Engineer: The target is a bacterial addiction module toxin of the HicA family. The site mixes charged, amide and aromatic side chains across helices, strands and loops, so an antibody Fv has to cover nonpolar surface while repaying the polar groups it strips of water.

The target sequence is: MKFRQVIEILNEYNITFLRNGKGSHKIYEGTHSGRTWMVVLSYDQLGDDAPKGTLDSIKRQSGIPKRRFRQ

The starting Fv is: VH: QVQLVESGPEMRKPGESLKISCKTSGYSFSSSQIAWVRQLPGKGLQWMGIISPKGINRRYHPSVQGHVTMSTDSSLTTAYLQWSSLKASDTGIYYCARGDVLSPPKPFFDSWGQGTLVTVSS VL: DIQLTQSPDSLAVSLGERATINCKSSQSLSLKDSDDNALAWYQHKSGQPPKLLFFWASKRYSGVSDRFSGSGSGTDFTLTIDNLQAEDVALYYCQHRSSQLINFGQGTKLEIK

A model of the two together, with the target as the first chain:
């Protein structure tokens, strides 16, 4: 799954770019399902593939149903 | 070329319903949120709300919460703003605006529709 | 809730001169652990949609003239228009976006003196 697709999924759940973090980290934040979620991304280009371990971390940080990331 | 094309001017009486549209093109509909911003007579720009592409997440300014409904149709790449019961005080110009979230991250509105004039009078 | 107050409400400036518009927020717009400030500027001409001028307070949007500059941090922000042209006659708005709310200033009307 490309980081572009990851960010589009985050946007669907109101999780959008907030600020840069340490190093190359990009901090995303938003509110859905009555909670505020924070997701840390690290990518060079939107066309890069998200590694499986990175994608698993994103699923936990975002509170988005895991099935959404398989579509 | 990114375009947001709104539906034409509307004239209504108080208590009537209305649904206006914002047809988007020139970008991936899933890559942005759509905001609605109005300008009432003699007033400045007022943010009304913002909606995600699938319509799953909607946020309204408190002043219009419960008075308007936002929705989307992803297959038509279109966002909607809807009143079940218009008031004379709803007279104004209604803009849709795009907030691109991909590259570079721009949490501000970089593209706007031409505006829809809504006139509500007896 | 964050309020944005612009000053002045209206201003008239001679062609070729400098126009200065201020925006003050009720709370700091600085982002945690960042130099970025969550503020944008828009130009709104009669009969046209608003146009984005600056985001993150000072980052110029594509196609915006070098005569415009945005500056400031924390609670105090400035839009400056050098060498004023007739085409710059418009309403100008500052805007803040958080993860929860989006607010505009009341606007500043710029006219030719």
């Amino acid at each position: 799954m490309k980081f572009r697709q990851v960010i589009e999924i985050l946007n669907e759940y109101n999780i959008t770019f907030l600020r840069n973090g340490k190093g190359s980290h990009k901090i995303y934040e938003g509110t859905h399902s009555g909670r505020t979620w924070m997701v840390v991304l690290s990518y060079d280009q939107l066309g890069d593939d998200a590694p499986k371990g990175t994608l698993d971390s994103i699923k936990r940080q975002s509170g988005i149903p895991k099935r959404r990331f398989r579509q | 070329q990114v375009q947001l094309v709104e539906s034409g001017p509307e004239m209504r009486k108080p208590g009537e319903s209305l649904k206006i549209s914002c047809k988007t093109s020139g970008y991936s509909f899933s890559s942005s949120q759509i905001a609605w911003v109005r300008q009432l007579p003699g007033k400045g720009l007022q943010w009304m709300g913002i909606i995600s592409p699938k319509g799953i997440n909607r946020r309204y300014h408190p002043s219009v919460q419960g008075h308007v409904t936002m929705s989307t149709d992803s297959s038509l790449t279109t966002a909607y703003l809807q009143w079940s019961s218009l008031k004379a005080s709803d007279t104004g110009i209604y803009y849709c605006a795009r907030g691109d979230v991909l590259s570079p991250p721009k949490p501000f509105f970089d593209s706007w529709g031409q505006g829809t004039l809504v006139t509500v009078s007896s | 809730d964050i309020q944005l107050t612009q000053s002045p409400d209206s201003l008239a400036v001679s062609l070729g001169e400098r126009a200065t518009i201020n925006c003050k927020s009720s709370q700091s717009l600085s982002l945690k652990d960042s130099d970025d400030n969550a503020l944008a500027w828009y130009q709104h001409k009669s009969g046209q949609p608003p146009k984005l001028l600056f985001f993150w307070a000072s980052k110029r949007y594509s196609g915006v003239s070098d005569r415009f500059s945005g500056s400031g941090s924390g609670t105090d922000f400035t839009l400056t228009i050098d060498n004023l042209q007739a085409e710059d006659v418009a309403l100008y708005y500052c805007q803040h976006r958080s993860s929860q709310l989006i607010n505009f200033g009341q606007g500043t009307k710029l006219e030719i003196k």

What kind of evidence do we have?

Analyst: All the structures and outcomes are computed, so every statement about binding is a prediction rather than a measurement. Numbering runs sequentially along each chain, with no antibody scheme. Each trial is compared with the reference, the best design up to that point. I label antibody residues heavy or light, and the residues they contact are the target's.

Engineer: What does light D33->L do in CDR-L1?

Analyst: It ranks far lower, so the starting design stays the reference. The aspartate only grazes target R19 and N20, yet with leucine the complex cannot be placed reliably. Such faint contact does not explain the loss. The acid may support the loop's shape or complement the nearby arginine.

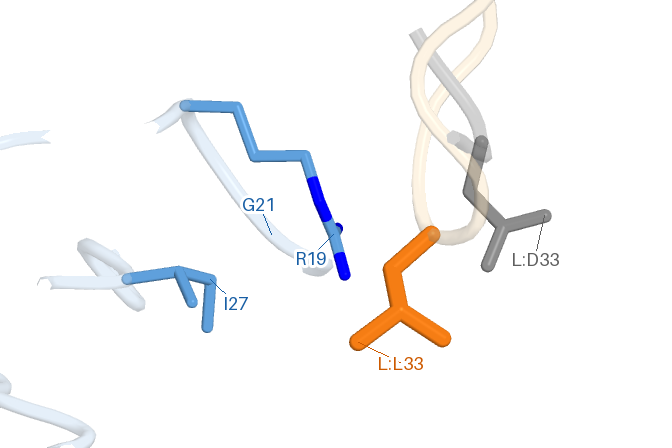
Light D33->L is shown near target R19, G21 and I27, with the old side chain gray, the new one orange and target residues blue. In every panel, a dashed line is a polar contact in that particular model; the text follows the consensus of the predictions, so the two can differ.

Engineer: And heavy N57->I, in CDR-H2?

Analyst: The ranking is essentially unchanged, and the substitution is not kept. Asparagine hydrogen-bonds to the target E12 backbone and rests against Y13 and N14. Isoleucine gives up that bond, keeps the packing and reaches H32, while the hydrogen bond to E8 passes from heavy S30 to heavy S28. Extra nonpolar contact may roughly offset the lost polar one.

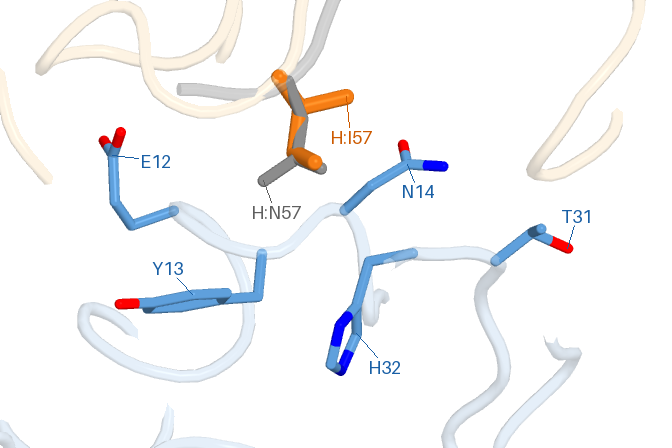
Heavy N57->I is shown with target E12, Y13, N14, T31 and H32.

Engineer: How does heavy Q33->M fare in CDR-H1?

Analyst: It is predicted to weaken binding sharply. Glutamine forms a hydrogen bond with target N14, whereas the methionine variant has no dependable docked arrangement. Methionine is similar in size but lacks the amide, which suggests that polar pairing matters here. Glutamine stays.

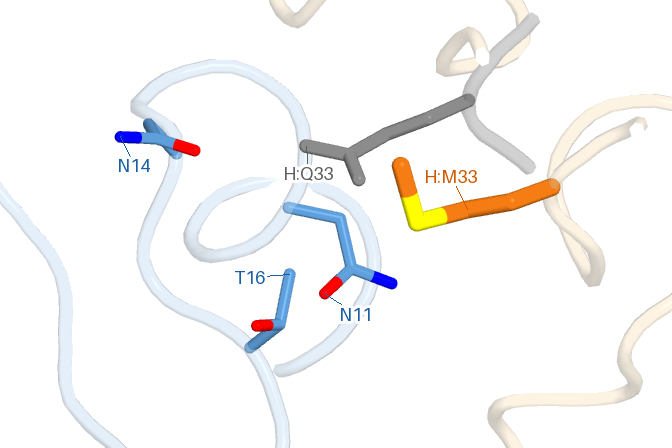
Heavy Q33->M is shown with target N11, N14 and T16.

Engineer: What about heavy S103->W in CDR-H3?

Analyst: That ranks lower and is dropped. Serine just brushes target L46, and with tryptophan the placement of the antibody becomes uncertain. The large ring may be hard to accommodate in this loop, although there are no reliable new contacts to confirm that.

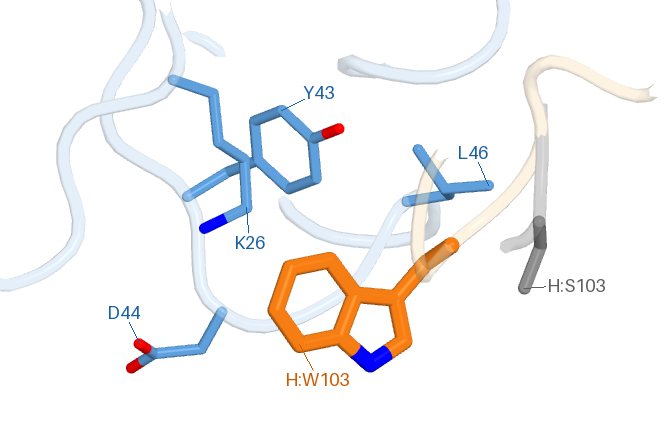
Heavy S103->W is shown with target K26, Y43, D44 and L46.

Engineer: Next door, what happens with heavy P104->Q?

Analyst: The modelled interaction gets stronger, and this becomes the reference. Proline makes no consistent contact with the target. Glutamine lies against F17 and K26 and hydrogen-bonds to Y28 and Y43. Its methylenes can cover nonpolar surface while its amide meets the tyrosine hydroxyls, which plausibly explains the gain.

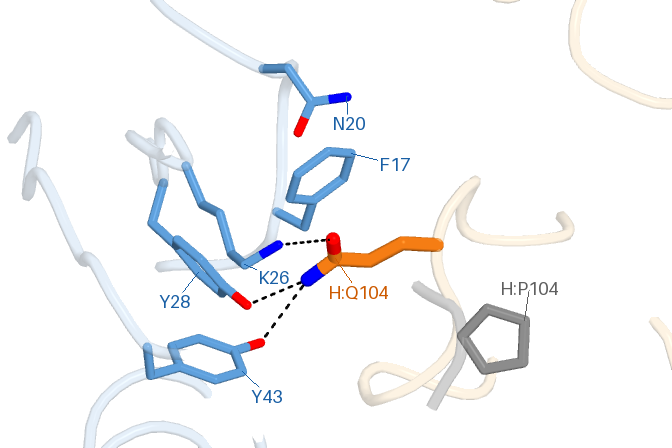
Heavy P104->Q is shown with target F17, N20, K26, Y28 and Y43.

Engineer: In the same loop, what comes of heavy L102->Y?

Analyst: Predicted binding weakens, so leucine remains. In this reference it sits against target I7 and L46. Tyrosine retains both, adds R4 and hydrogen-bonds to E8, and further bonds appear from heavy Q33 to N14 and from heavy S52 and G55 to E12. These additions do not account for a lower rank. Perhaps the ring fits the patch less comfortably than leucine does.

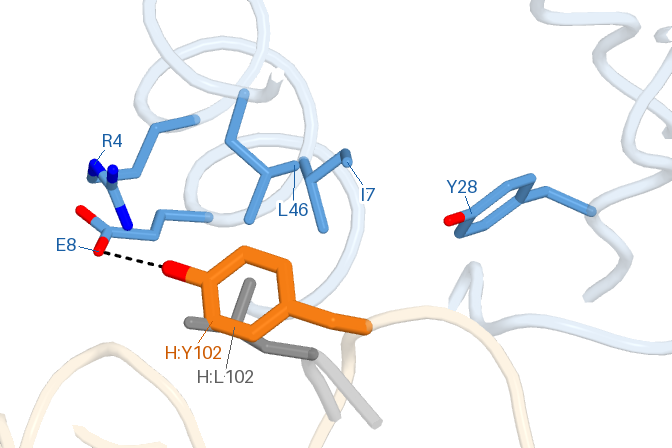
Heavy L102->Y is shown with target R4, I7, E8, Y28 and L46.

Engineer: What is the result of light S99->Y in CDR-L3?

Analyst: It ranks below the reference and is set aside. Both residues make a backbone hydrogen bond to target N14, and tyrosine also leans on E29 and G30. The contacts leave the decline unexplained, though shielding an acidic side chain from water could carry a cost.

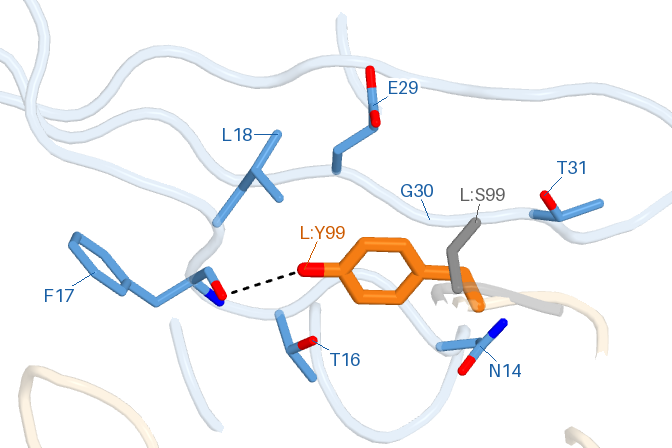
Light S99->Y is shown with target N14, T16, F17, L18, E29, G30 and T31.

Engineer: Back in CDR-H2, how does heavy N57->V compare?

Analyst: It is predicted to strengthen binding and is carried forward. Here asparagine packs only against target N14, while valine covers Y13, N14 and H32. The neighbors adjust too. Heavy Q33 switches its hydrogen bond from N11 to N14, heavy S52 bonds to the E12 backbone instead of its side chain, heavy P53 meets N11, and heavy K54 loses a backbone bond to E12.

Isoleucine reached the same residues without a gain, so hydrophobicity alone is an incomplete explanation. The smaller valine may fit better, but the two were compared with different references.

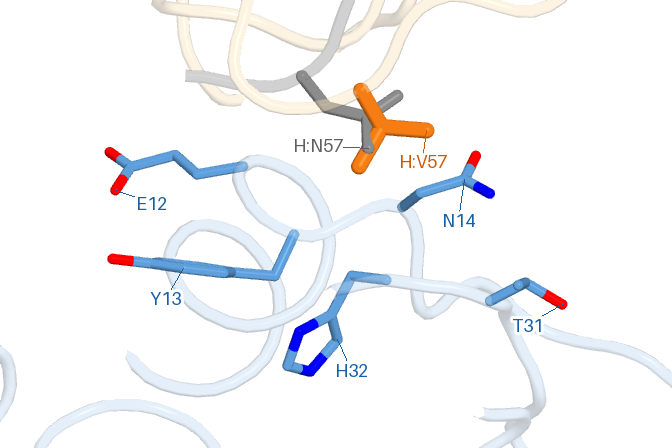
Heavy N57->V is shown with target E12, Y13, N14, T31 and H32.

Engineer: What does heavy Q33->K give?

Analyst: A much lower rank, and it is discarded. Glutamine bonds to target N14, but lysine yields no trustworthy model of the complex. Lysine can donate hydrogen bonds but cannot accept them, and it brings a charge. Together with methionine, this points to a preference for a neutral amide.

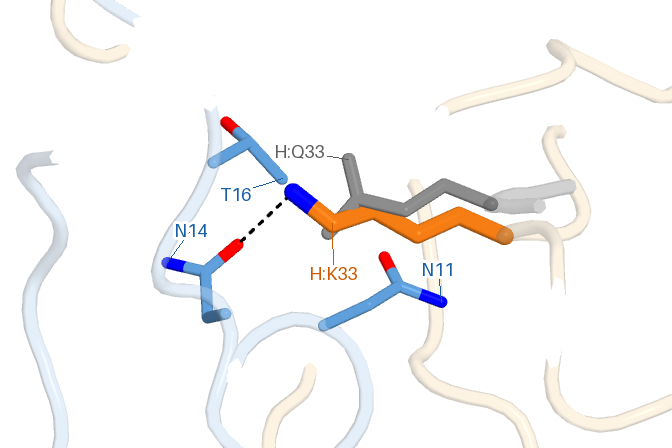
Heavy Q33->K is shown with target N11, N14 and T16.

Engineer: And heavy S52->T, in CDR-H2?

Analyst: This ranks higher and takes over as the reference. Threonine preserves serine's packing against target E12 and its hydrogen bond to that residue's backbone, and it also touches N14. Elsewhere, heavy Q33 regains its bond to N11, heavy V101 contacts T16, and heavy Q104 bonds to Y43 again. The added methyl probably fills a little space without sacrificing the hydroxyl.

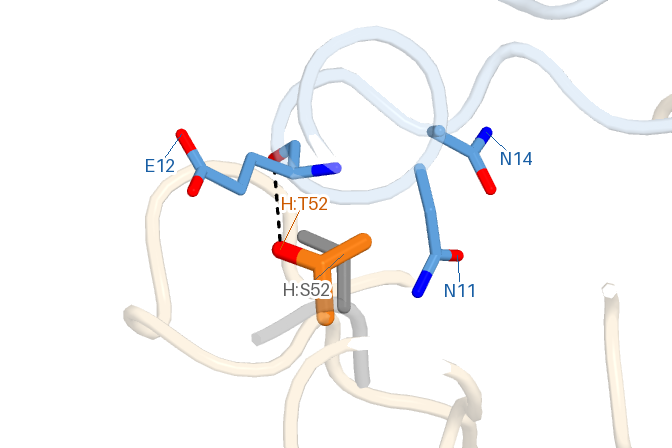
Heavy S52->T is shown with target N11, E12 and N14.

Engineer: Further along that loop, what about heavy R59->L?

Analyst: The modelled interaction stays about level, and arginine is retained. It bonded to target N14 in the starting design but now only skims N14 and T31, and leucine likewise skims N14. Light S99 gains a backbone bond to N14 as heavy S28 loses its bond to E8. This position appears peripheral in the reference.

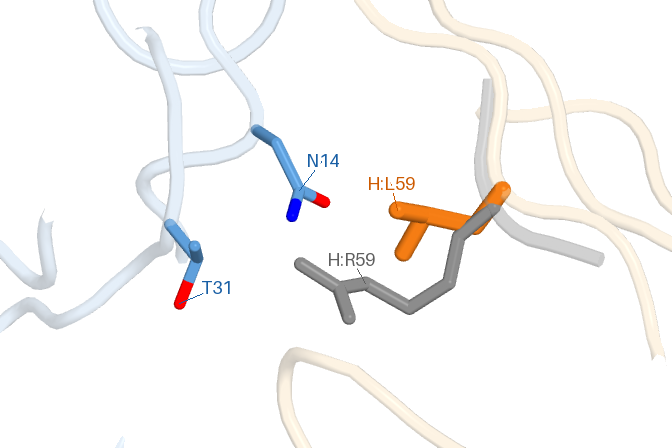
Heavy R59->L is shown with target N14 and T31.

Engineer: How does heavy K106->N do in CDR-H3?

Analyst: It ranks about the same and is not adopted. Lysine hydrogen-bonds to target T16 and the F17 backbone, while the shorter asparagine hardly reaches F17. Heavy Q104 picks up contact with K26, and light K32 stops packing against R19. The lysine's bonds may be worth little overall, since water competes for the same groups.

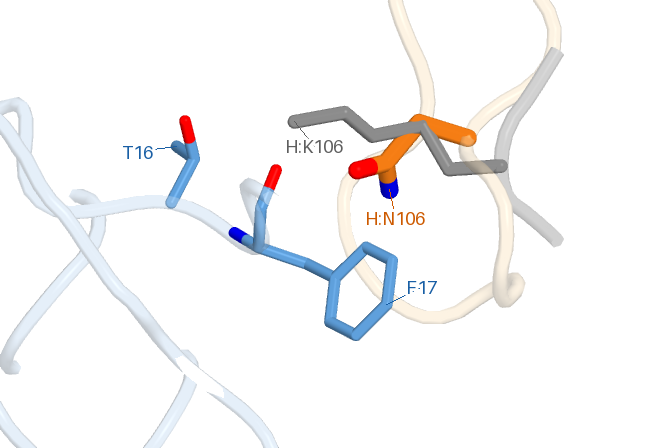
Heavy K106->N is shown with target T16 and F17.

Engineer: What follows from heavy L102->E?

Analyst: Predicted binding becomes far weaker, so the reference holds. Leucine now nestles against target R4, I7 and L46, whereas glutamate makes only glancing contact with the last two. The antibody shifts on the target, losing the heavy S28 bond to E8 and the backbone bonds from heavy S30 and S32 to N11. A carboxylate is probably costly beside this nonpolar patch, even with R4 nearby.

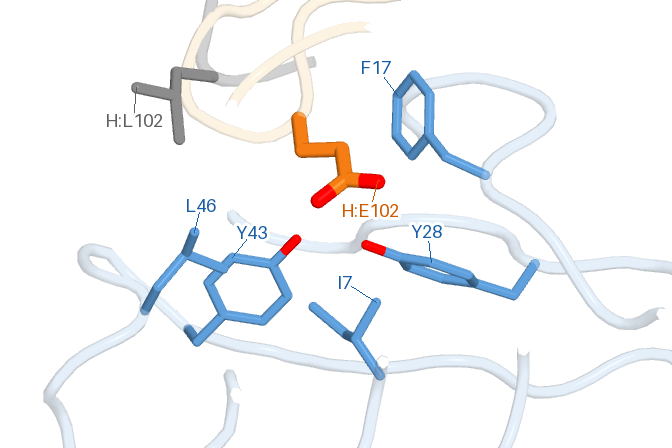
Heavy L102->E is shown with target I7, F17, Y28, Y43 and L46, with the old binder laid onto the new pose.

Engineer: In CDR-H1, what does heavy S32->H do?

Analyst: It falls far down the ranking, and serine stays. The backbone hydrogen bond to target N11 survives, but heavy S28 and S30 lose their contacts with E8, and heavy V57 loses H32. The bulkier ring seems to disturb how the surrounding loops sit.

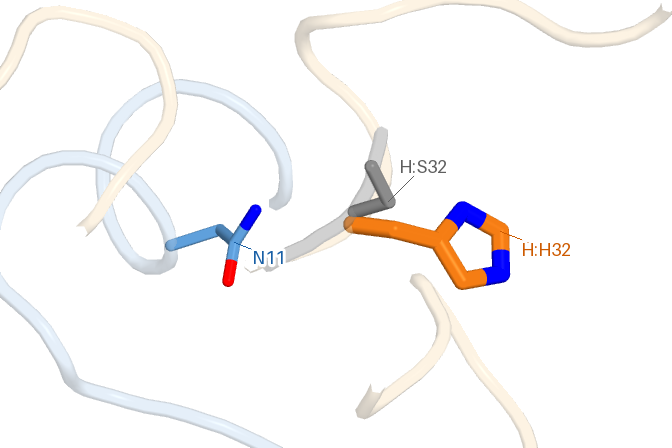
Heavy S32->H is shown with target N11.

Engineer: How about heavy L102->N?

Analyst: The modelled interaction gets weaker, and the substitution is rejected. Asparagine abandons leucine's contacts with target R4, I7 and L46 and only brushes N11. Heavy S28 and S30 lose E8, and heavy S30 loses its backbone bond to N11. New contacts from light L31 to L18 and light S99 to T31 do not compensate. With the tyrosine and glutamate results, this suggests the patch prefers a medium-sized aliphatic side chain.

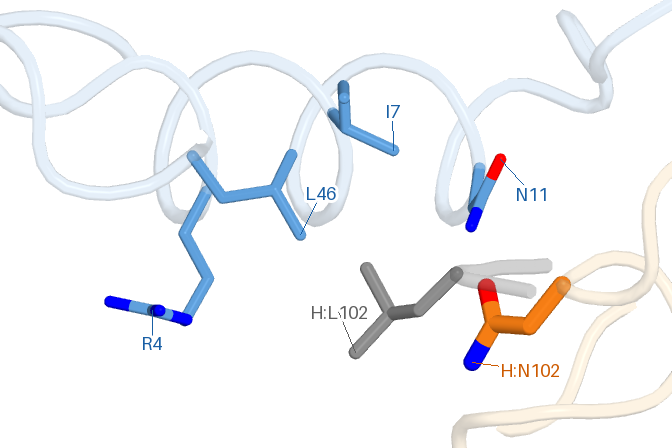
Heavy L102->N is shown with target R4, I7, N11 and L46.

Engineer: And heavy S32->P?

Analyst: A large loss of binding is predicted, so it is not kept. Proline has no backbone NH and restricts the loop, and serine's backbone bond to target N11 dwindles to a faint touch. Heavy Q33 gains contacts with N11 and heavy P53 with E12, but heavy S28 loses E8, heavy S30 its bond to N11, and heavy V57 its contact with H32. Histidine kept the backbone bond at this position and also fared badly, so both small size and backbone geometry probably matter.

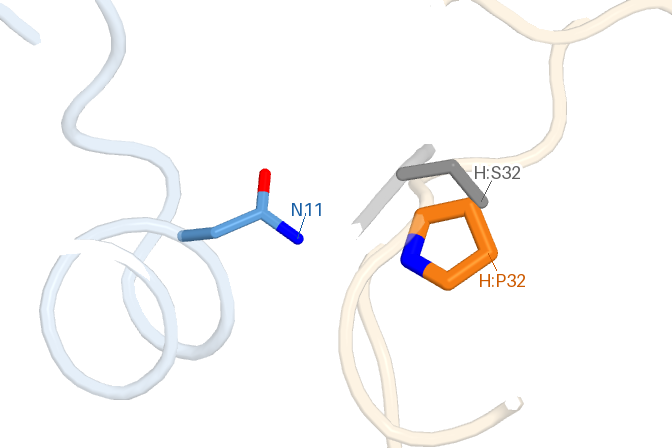
Heavy S32->P is shown with target N11.

Engineer: What happens with heavy K106->R?

Analyst: The rank barely moves, and lysine remains. Arginine keeps the hydrogen bond to target T16 and replaces the bond to the F17 backbone with packing against T16 and F17. Heavy Q104 also gains a bond to K26. Since asparagine ranks similarly, neither length nor positive charge appears decisive here.

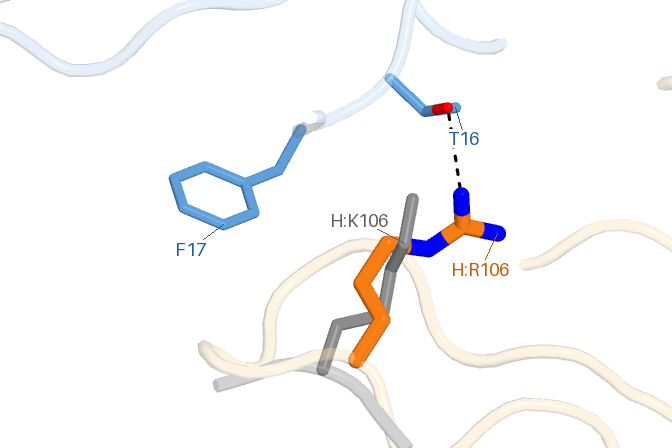
Heavy K106->R is shown with target T16 and F17.

Engineer: What about heavy V101->I in CDR-H3?

Analyst: Predicted binding is about unchanged, so valine stays. Both side chains rest on target N11 and T16, but with isoleucine the neighboring heavy L102 loses R4 and L46. The extra carbon finds no new partner and may nudge the loop.

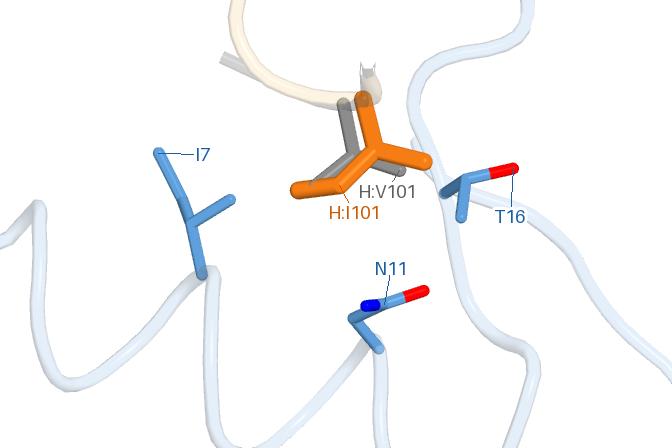
Heavy V101->I is shown with target I7, N11 and T16.

Engineer: Which design comes out best overall?

Analyst: The one carrying heavy P104->Q, heavy N57->V and heavy S52->T, with the light chain unchanged. It ranks far higher than the start, and its interface is predicted with confidence.

Its sequence is: VH: QVQLVESGPEMRKPGESLKISCKTSGYSFSSSQIAWVRQLPGKGLQWMGIITPKGIVRRYHPSVQGHVTMSTDSSLTTAYLQWSSLKASDTGIYYCARGDVLSQPKPFFDSWGQGTLVTVSS VL: DIQLTQSPDSLAVSLGERATINCKSSQSLSLKDSDDNALAWYQHKSGQPPKLLFFWASKRYSGVSDRFSGSGSGTDFTLTIDNLQAEDVALYYCQHRSSQLINFGQGTKLEIK

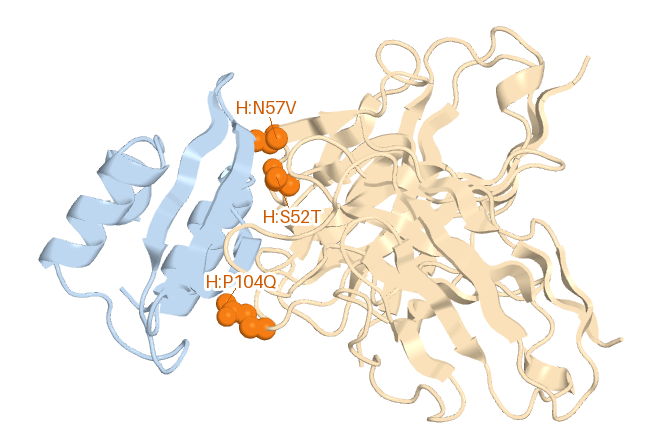
The whole final complex is shown with the target pale blue, the binder pale orange and the side chains that differ from the start as orange spheres.

Engineer: So what does this target want from a binder?

Analyst: The predictions favor an interface led by the heavy chain, with polar partners for the target's E8, N11, E12 and N14. That means a small serine at heavy 32, a glutamine amide at heavy 33 and threonine's hydroxyl and methyl at heavy 52. Heavy S28 and S30 add hydrogen bonds, and heavy K54 forms a salt bridge with E12, though it also lies near the like-charged R68.

Around that core, they favor compact aliphatic side chains: valine at heavy 57 against Y13, N14 and H32, and leucine at heavy 102 against R4, I7 and L46. Glutamine at heavy 104 covers F17 while bonding to Y28 and Y43. Light L31 and K32 flank R19, and light D33 is worth keeping despite its slight contact. Heavy 59, 101 and 106 tolerate the alternatives tried without improving.

The predictions argue against histidine or proline at heavy 32, methionine or lysine at heavy 33, polar or aromatic replacements at heavy 102, and large rings at heavy 103 or light 99. They favor side chains matched to the local space and polarity over those that simply touch more of the target.